Tuning a nanobody against an Lrp-family regulator from Micromonospora krabiensis

The surface covered by this nanobody consisted of one face of a helix, the end of a second helix and the loops beside them. It mixed small nonpolar side chains with larger polar ones, including a histidine and an arginine. It belonged to a DNA-binding transcriptional regulator of the Lrp family from Micromonospora krabiensis.

Target sequence: MRWRRRRPRYRACLRRVRRLEAEGVITGYTAVVNPAKLGRGFEVLLHVDLAPMAFTAVEAFAHRIAAMDEVVELRRMFGIPDYLIRVQIADMDAYERWLTTQLLGAPAIARADSRMTMKLIKPAR

Starting nanobody (VHH): EVQLVESGGGLVQAGGSLRLSCVASGIDIEDNYLAWYRQPPGNERDWVATILKPHAAYADSVKGRFTVSRDNAKNTLYLQMNSLEPEDTATYYCWDENNGIWGQGTLVTVSS

In silico complex, binder last:
Amino acid sequence: MRWRRRRPRYRACLRRVRRLEAEGVITGYTAVVNPAKLGRGFEVLLHVDLAPMAFTAVEAFAHRIAAMDEVVELRRMFGIPDYLIRVQIADMDAYERWLTTQLLGAPAIARADSRMTMKLIKPAR
Amino acid sequence: EVQLVESGGGLVQAGGSLRLSCVASGIDIEDNYLAWYRQPPGNERDWVATILKPHAAYADSVKGRFTVSRDNAKNTLYLQMNSLEPEDTATYYCWDENNGIWGQGTLVTVSS
Repeated sequence: MRWRRRRPRYRACLRRVRRLEAEGVITGYTAVVNPAKLGRGFEVLLHVDLAPMAFTAVEAFAHRIAAMDEVVELRRMFGIPDYLIRVQIADMDAYERWLTTQLLGAPAIARADSRMTMKLIKPAR
Repeated sequence: EVQLVESGGGLVQAGGSLRLSCVASGIDIEDNYLAWYRQPPGNERDWVATILKPHAAYADSVKGRFTVSRDNAKNTLYLQMNSLEPEDTATYYCWDENNGIWGQGTLVTVSS
């Protein structure tokens, strides 16, 4: 009815993984997804310079941008630009509509400079 | 003059529901970037939800429980809050990004 259990190698691996998690070496897990298979194969690195304005308005702008599914990375930068926004979206027409409806009316923006990825040679891990 | 007036707050038991309203004047809410924030007691204001075009976006802590909507005819932004938890206790504010204007807030208290 009961078999004597061998120590399976998968239990030793699980203990190692749990140790790494407890130590904070592993902070999470995620799938690496091909954006083109999701219909988001068009990438823009959008550079934004802020208009002079109240700090609260700048924070609200950042929260709104960070909430968008098309925005896969948002960084507040020292130096130029003030924000770096990585956008993944279907195509150029979709990007133009997104930019026009979601950004170009925002009072926080002094300048927006769209830089399309010519070729992705080494993706972030 | 642009004004935002929140209402609908109150005391509710955990698991309950409330709908907050933000009535705008001096703007058309259809044209502006509007959001909900909340300030828990003794803490800073936290983002809750934003109307985006064509959808809405939510903080992870409220996703699936809260729904933002608007009624352009009444010039009103709504926040439907379901499955409320004690951690949702806060003063809730409406925010207009285009004008940099906050409402006065409406207090929501969720008791266990």

All structures and binding outcomes here were computed with a model, not measured. Residues are numbered sequentially along each chain, not by an antibody scheme.

At the start, the binder's framework residues Tyr37, Trp47 and Trp102 lay along the target helix running from Thr56 to Ala67, as did Trp95 of CDR3. All three CDRs met at target Arg64, and the backbone of binder Lys53 hydrogen-bonded to target Gln102 on the second helix. Each round mutated the best design so far, called the reference, and was compared with it. Mutations were carried forward only when predicted binding improved.

Round 1. A57T changed a CDR2 alanine that rested against target Ala67. Predicted binding was greatly reduced. The variant could not be placed reliably on the target, perhaps because threonine brought a hydroxyl to a nonpolar contact that offered it no hydrogen-bond partner.

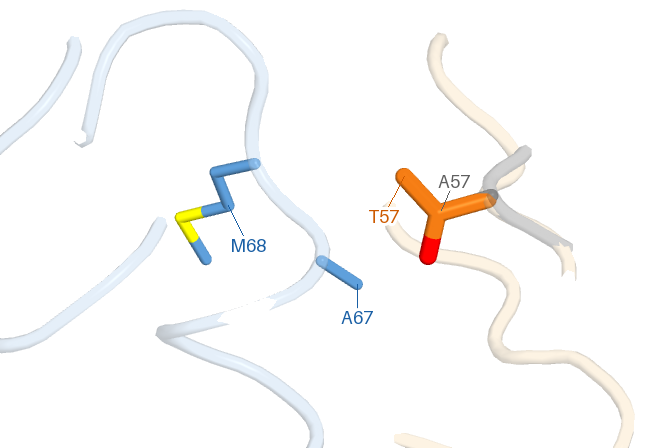
A57T, overlaid on the earlier pose, with the old side chain in gray, the new one in orange, and target Ala67 and Met68 in blue. Here and below, any dashes link polar atoms that lie close in one sampled model; the description keeps to bonds found in a majority of the models.

Round 2. In CDR3, N98D replaced an asparagine that only grazed target Gly105 and Pro107. The result was a large reduction in predicted binding, and no dependable pose emerged. Aspartate has nearly the shape of asparagine, so the added charge or the lost hydrogen-bond donor was the likely cause.

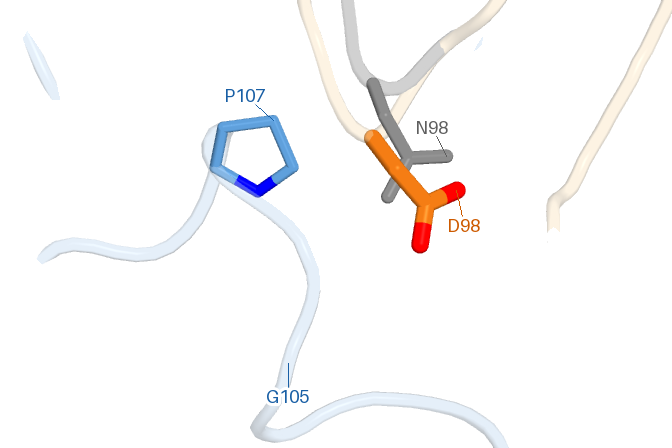
N98D beside target Gly105 and Pro107.

Round 3. Thr50 of CDR2, which lay against target Arg64, received the mutation T50R. Predicted binding was sharply reduced, and the binder's position became uncertain. A long, positively charged side chain next to the target's own arginine probably caused both crowding and repulsion.

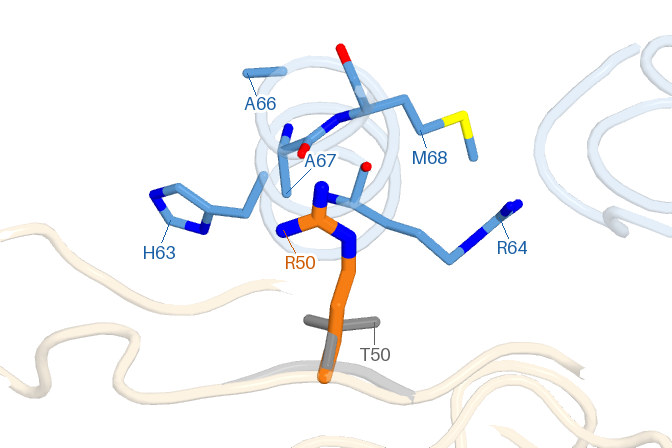
T50R, overlaid on the earlier pose, near target His63, Arg64, Ala67 and Met68.

Round 4. N98G removed the CDR3 side chain that brushed target Gly105 and Pro107. Predicted binding was reduced, though less than with aspartate. No reliable complex was obtained. Such light contacts hardly explained the loss, but the two substitutions together suggested that binder Asn98 helped to shape its own loop.

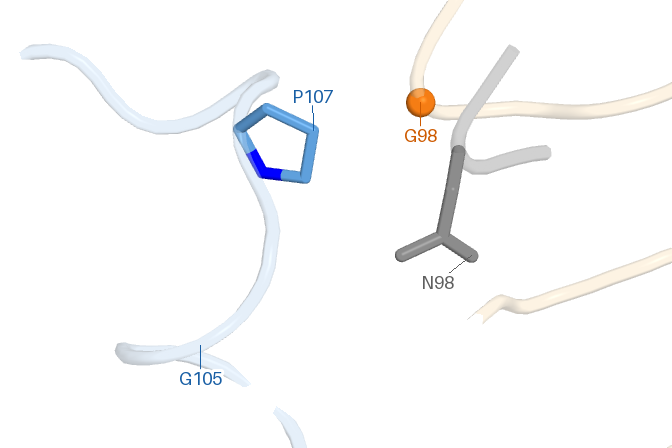
N98G beside target Gly105 and Pro107.

Round 5. Y33L altered a CDR1 tyrosine that touched target Arg64, Gln102 and Ala106 and hydrogen-bonded to the backbone of target Thr101. Predicted binding was essentially unchanged, so the starting design remained the reference. In a shifted pose, the leucine met target Arg64, Ala106 and Pro107. Binder Lys53 lost its hydrogen bond and Leu52 left target Met68, while binder Tyr37 moved its hydrogen bond from target His63 to the backbone of Ala60. The new contacts apparently offset the lost ones.

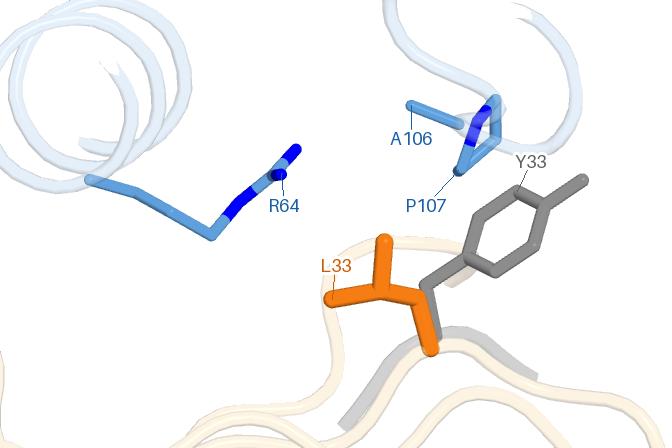
Y33L with target Arg64, Ala106 and Pro107, the old binder overlaid on the new pose.

Round 6. L52F put an aromatic ring in place of a CDR2 leucine that leaned on target Met68. This left predicted binding about the same, and the mutation was not kept. The phenylalanine lay against target Arg64 and Ala67, while binder Trp47 and Ala57 lost their hold on that alanine. The ring seemed to redistribute packing without a net gain.

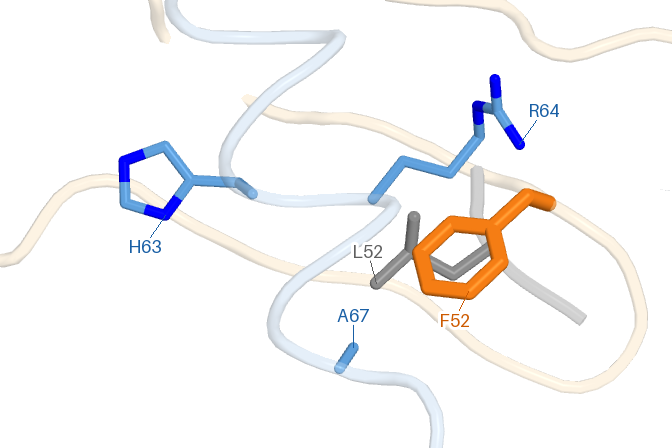
L52F with target His63, Arg64 and Ala67, the old binder overlaid on the new pose.

Round 7. Y33W and G100Q came together. Binder Tyr33 lay among target Arg64, Gln102 and Ala106 and bonded to the Thr101 backbone, whereas Gly100 of CDR3 had no lasting contact. Predicted binding was improved, and the double mutant became the reference. Trp33 gave up the hydrogen bond but kept the packing and extended it to target Gly105. Gln100 reached target Met53 and Pro107. Covering more surface plausibly helped, though this round alone could not credit either mutation.

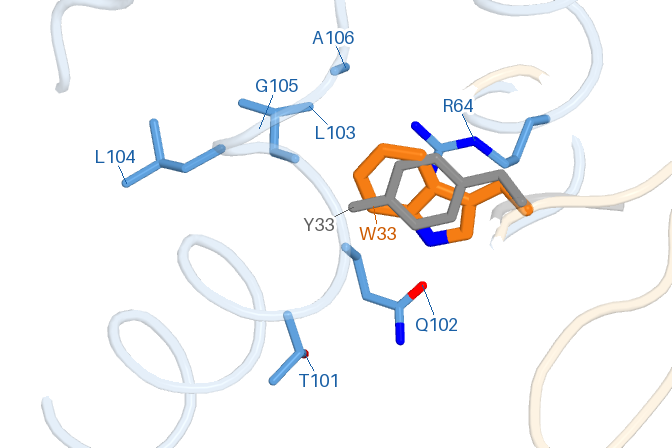
Y33W with target Arg64 and the stretch from Thr101 to Ala106.

Round 8. T50I replaced the CDR2 threonine beside target Arg64. Predicted binding improved, and the mutation was carried forward. Isoleucine contacted both His63 and Arg64 of the target. Binder Tyr37 also regained its hydrogen bond to target His63, and binder Leu52 its contact with target Met68, both lost in the previous round. Unlike arginine, a compact nonpolar side chain could probably fit against the histidine ring and the hydrocarbon stem of Arg64 without repulsion.

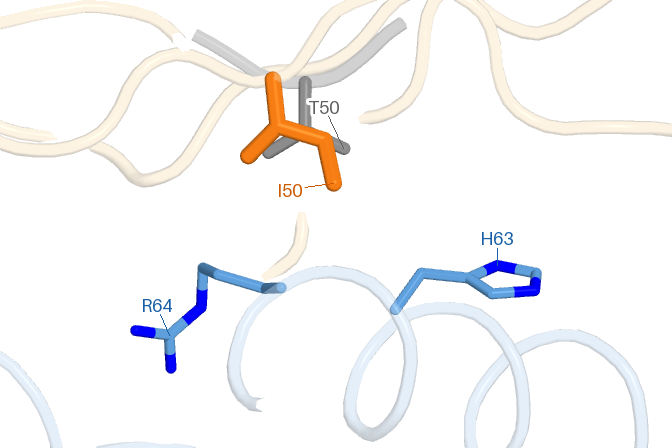
T50I with target His63 and Arg64.

Round 9. A57V enlarged the CDR2 alanine, which by then only skimmed target Ala67. The variant showed improved predicted binding and became the reference. Valine restored close packing on Ala67. It is about the size of threonine, so the contrast with round 1 pointed to a preference for a nonpolar group, although other parts of the binder had changed in between.

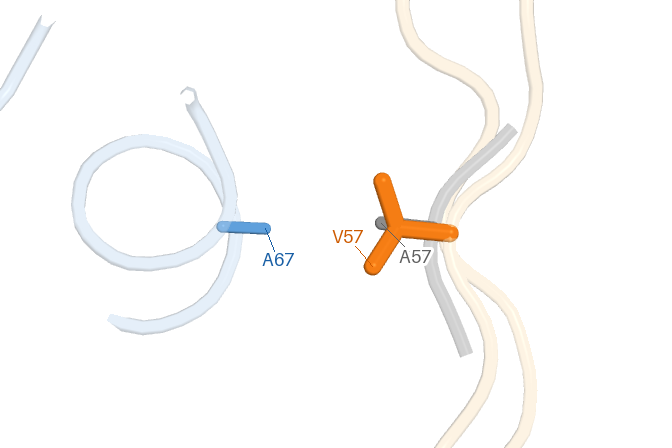
A57V with target Ala67.

Round 10. W33Y put the original tyrosine back in CDR1, where tryptophan covered target Arg64, Gln102, Gly105 and Ala106. Predicted binding was practically unchanged, and Trp33 stayed in the reference. Tyrosine kept those partners, touched target Thr101 and recovered the hydrogen bond to its backbone. The similar performance of the two rings suggested that the gain in round 7 owed more to G100Q.

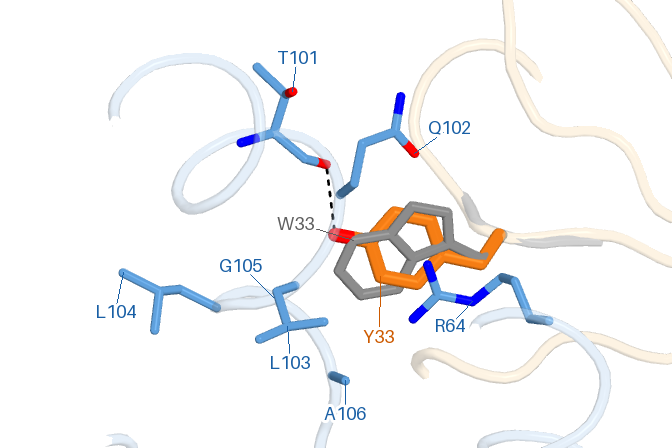
W33Y with target Arg64 and the stretch from Thr101 to Ala106.

Round 11. E97Q neutralized a CDR3 glutamate that lay against target Phe61 and Arg64 and formed a salt bridge with the latter. Predicted binding was greatly reduced, with no trustworthy pose. Glutamine has the same length without the charge, which implicated the salt bridge as an anchor of the interface.

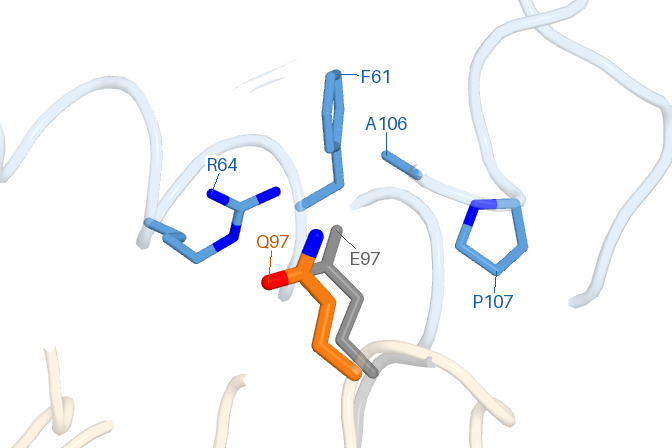
E97Q, overlaid on the earlier pose, with target Phe61, Arg64, Ala106 and Pro107.

Round 12. E97D shortened the binder's salt-bridge partner for target Arg64, while N98P replaced the neighboring asparagine, which lightly touched target Pro107. Together they strongly reduced predicted binding, leaving the complex poorly defined. Aspartate may have fallen short of the arginine, or proline may have distorted CDR3, and the effects could not be separated.

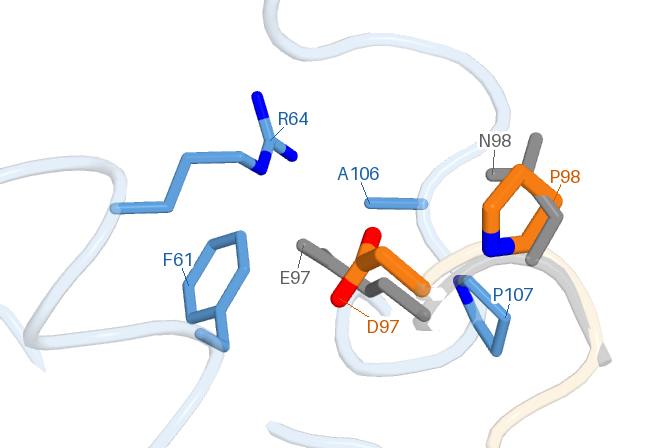
E97D and N98P, overlaid on the earlier pose, with target Phe61, Arg64, Ala106 and Pro107.

Round 13. V57L lengthened the CDR2 side chain that sat on target Ala67. A large reduction in predicted binding followed, and the binder found no convincing placement. Leucine is nonpolar like valine, so its extra reach or different branching was the probable problem at a site with little spare room.

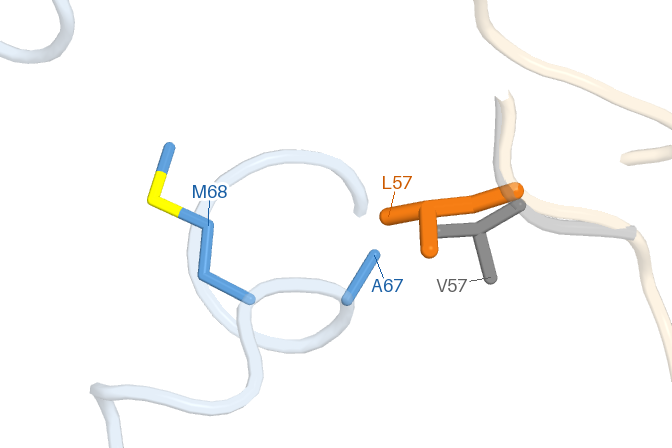
V57L, overlaid on the earlier pose, with target Ala67 and Met68.

Round 14. Q100D exchanged the CDR3 glutamine that lay on target Met53 and Pro107 for an acid. Predicted binding was steeply reduced. Aspartate left both partners and only brushed target Ala54. The pose shifted, separating binder Glu97 from target Phe61 and breaking the hydrogen bond from binder Tyr37 to target His63. A short, charged side chain was probably too costly to bury against methionine and proline.

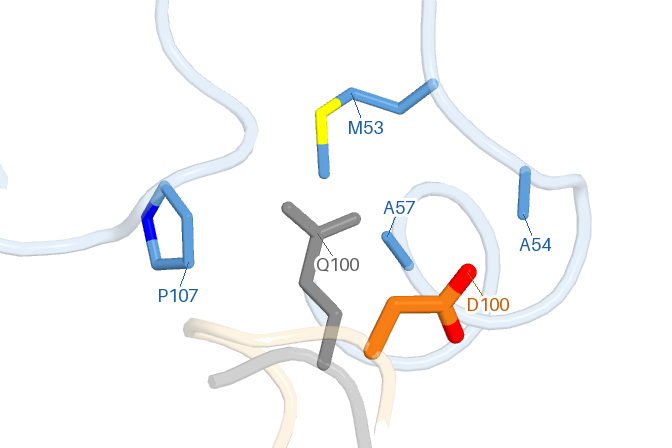
Q100D with target Met53, Ala54, Ala57 and Pro107.

Round 15. L52F and N98D were combined. In the reference, binder Leu52 contacted target Arg64, Ala67 and Met68, and binder Asn98 grazed target Pro107. Predicted binding was greatly reduced, and no pose could be trusted. The single mutations in rounds 2 and 6 made N98D the likelier cause, although both had been tested in the starting design.

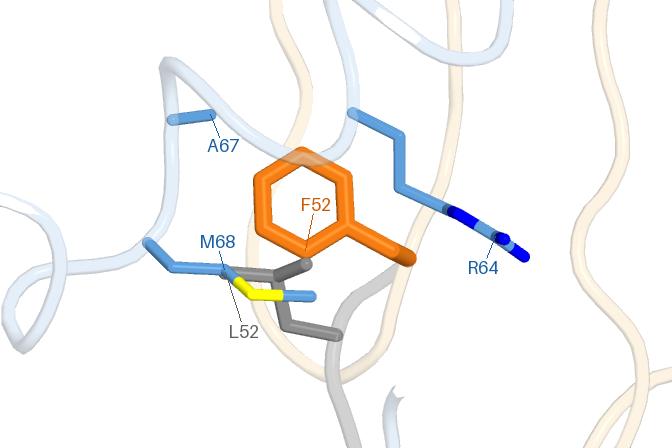
L52F with target Arg64, Ala67 and Met68.

Round 16. Q100T placed a smaller, branched residue in CDR3 where glutamine met target Met53 and Pro107. Predicted binding was improved, and Thr100 joined the reference. It touched the same target residues, so the contacts alone did not explain the gain. Being uncharged, unlike aspartate, and less flexible than glutamine, threonine may have settled on this nonpolar patch at lower cost.

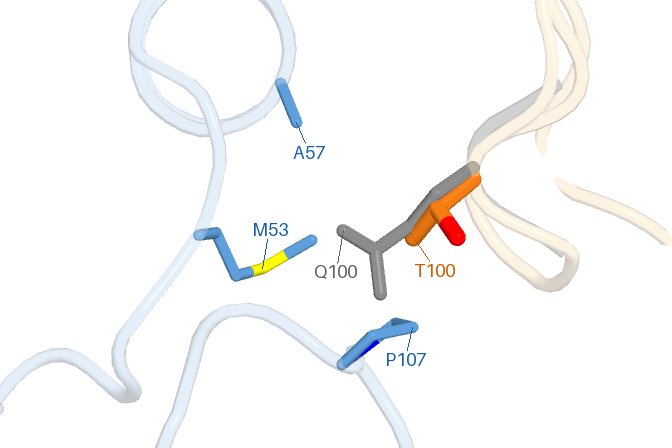
Q100T with target Met53, Ala57 and Pro107.

Round 17. E97I substituted a hydrocarbon side chain for the CDR3 glutamate that touched target Phe61 and paired with Arg64. Predicted binding was severely reduced, and the binding mode became uncertain. Any packing isoleucine could offer the phenylalanine apparently failed to replace the salt bridge, in agreement with round 11.

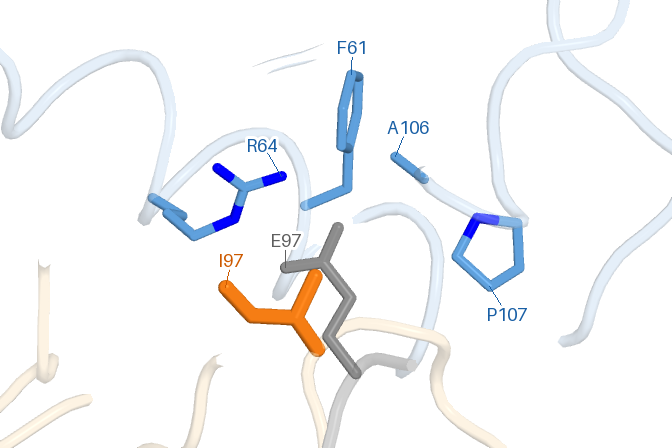
E97I, overlaid on the earlier pose, with target Phe61, Arg64, Ala106 and Pro107.

The best design overall came from round 16 and differed from the start by Y33W, T50I, A57V and G100T. Its predicted binding was greatly improved over that of the starting nanobody, and its interface was modelled with confidence.

Final nanobody: EVQLVESGGGLVQAGGSLRLSCVASGIDIEDNWLAWYRQPPGNERDWVAIILKPHAVYADSVKGRFTVSRDNAKNTLYLQMNSLEPEDTATYYCWDENNTIWGQGTLVTVSS

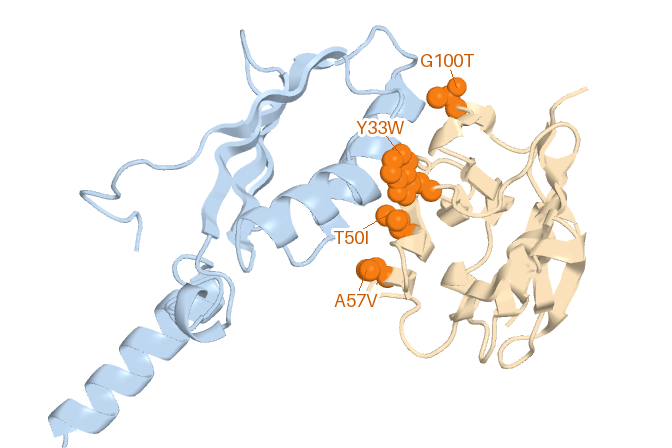
The whole final complex, with the target in pale blue, the binder in pale orange and the side chains that differ from the start as orange spheres.

For this target, the predictions favored a salt bridge surrounded by closely fitted, uncharged side chains. Binder Glu97 supplied the charge opposite target Arg64, and its neighbor was best left as Asn98. Compact, branched residues were preferred elsewhere in the binder: Ile50 against target His63 and Arg64, Val57 against target Ala67, and Thr100 against target Met53 and Pro107.

Binder position 33 was more permissive, accepting tryptophan, tyrosine or leucine, and position 52 accepted leucine or, as a single mutation, phenylalanine. Binder Tyr37, Trp47, Trp95, Trp102 and the Lys53 backbone completed the modelled interface, but these positions were never varied. The predictions argued against removing the charge at binder position 97, placing aspartate at 98 or 100, using glycine at 98, setting arginine at 50, and making position 57 polar or larger than valine.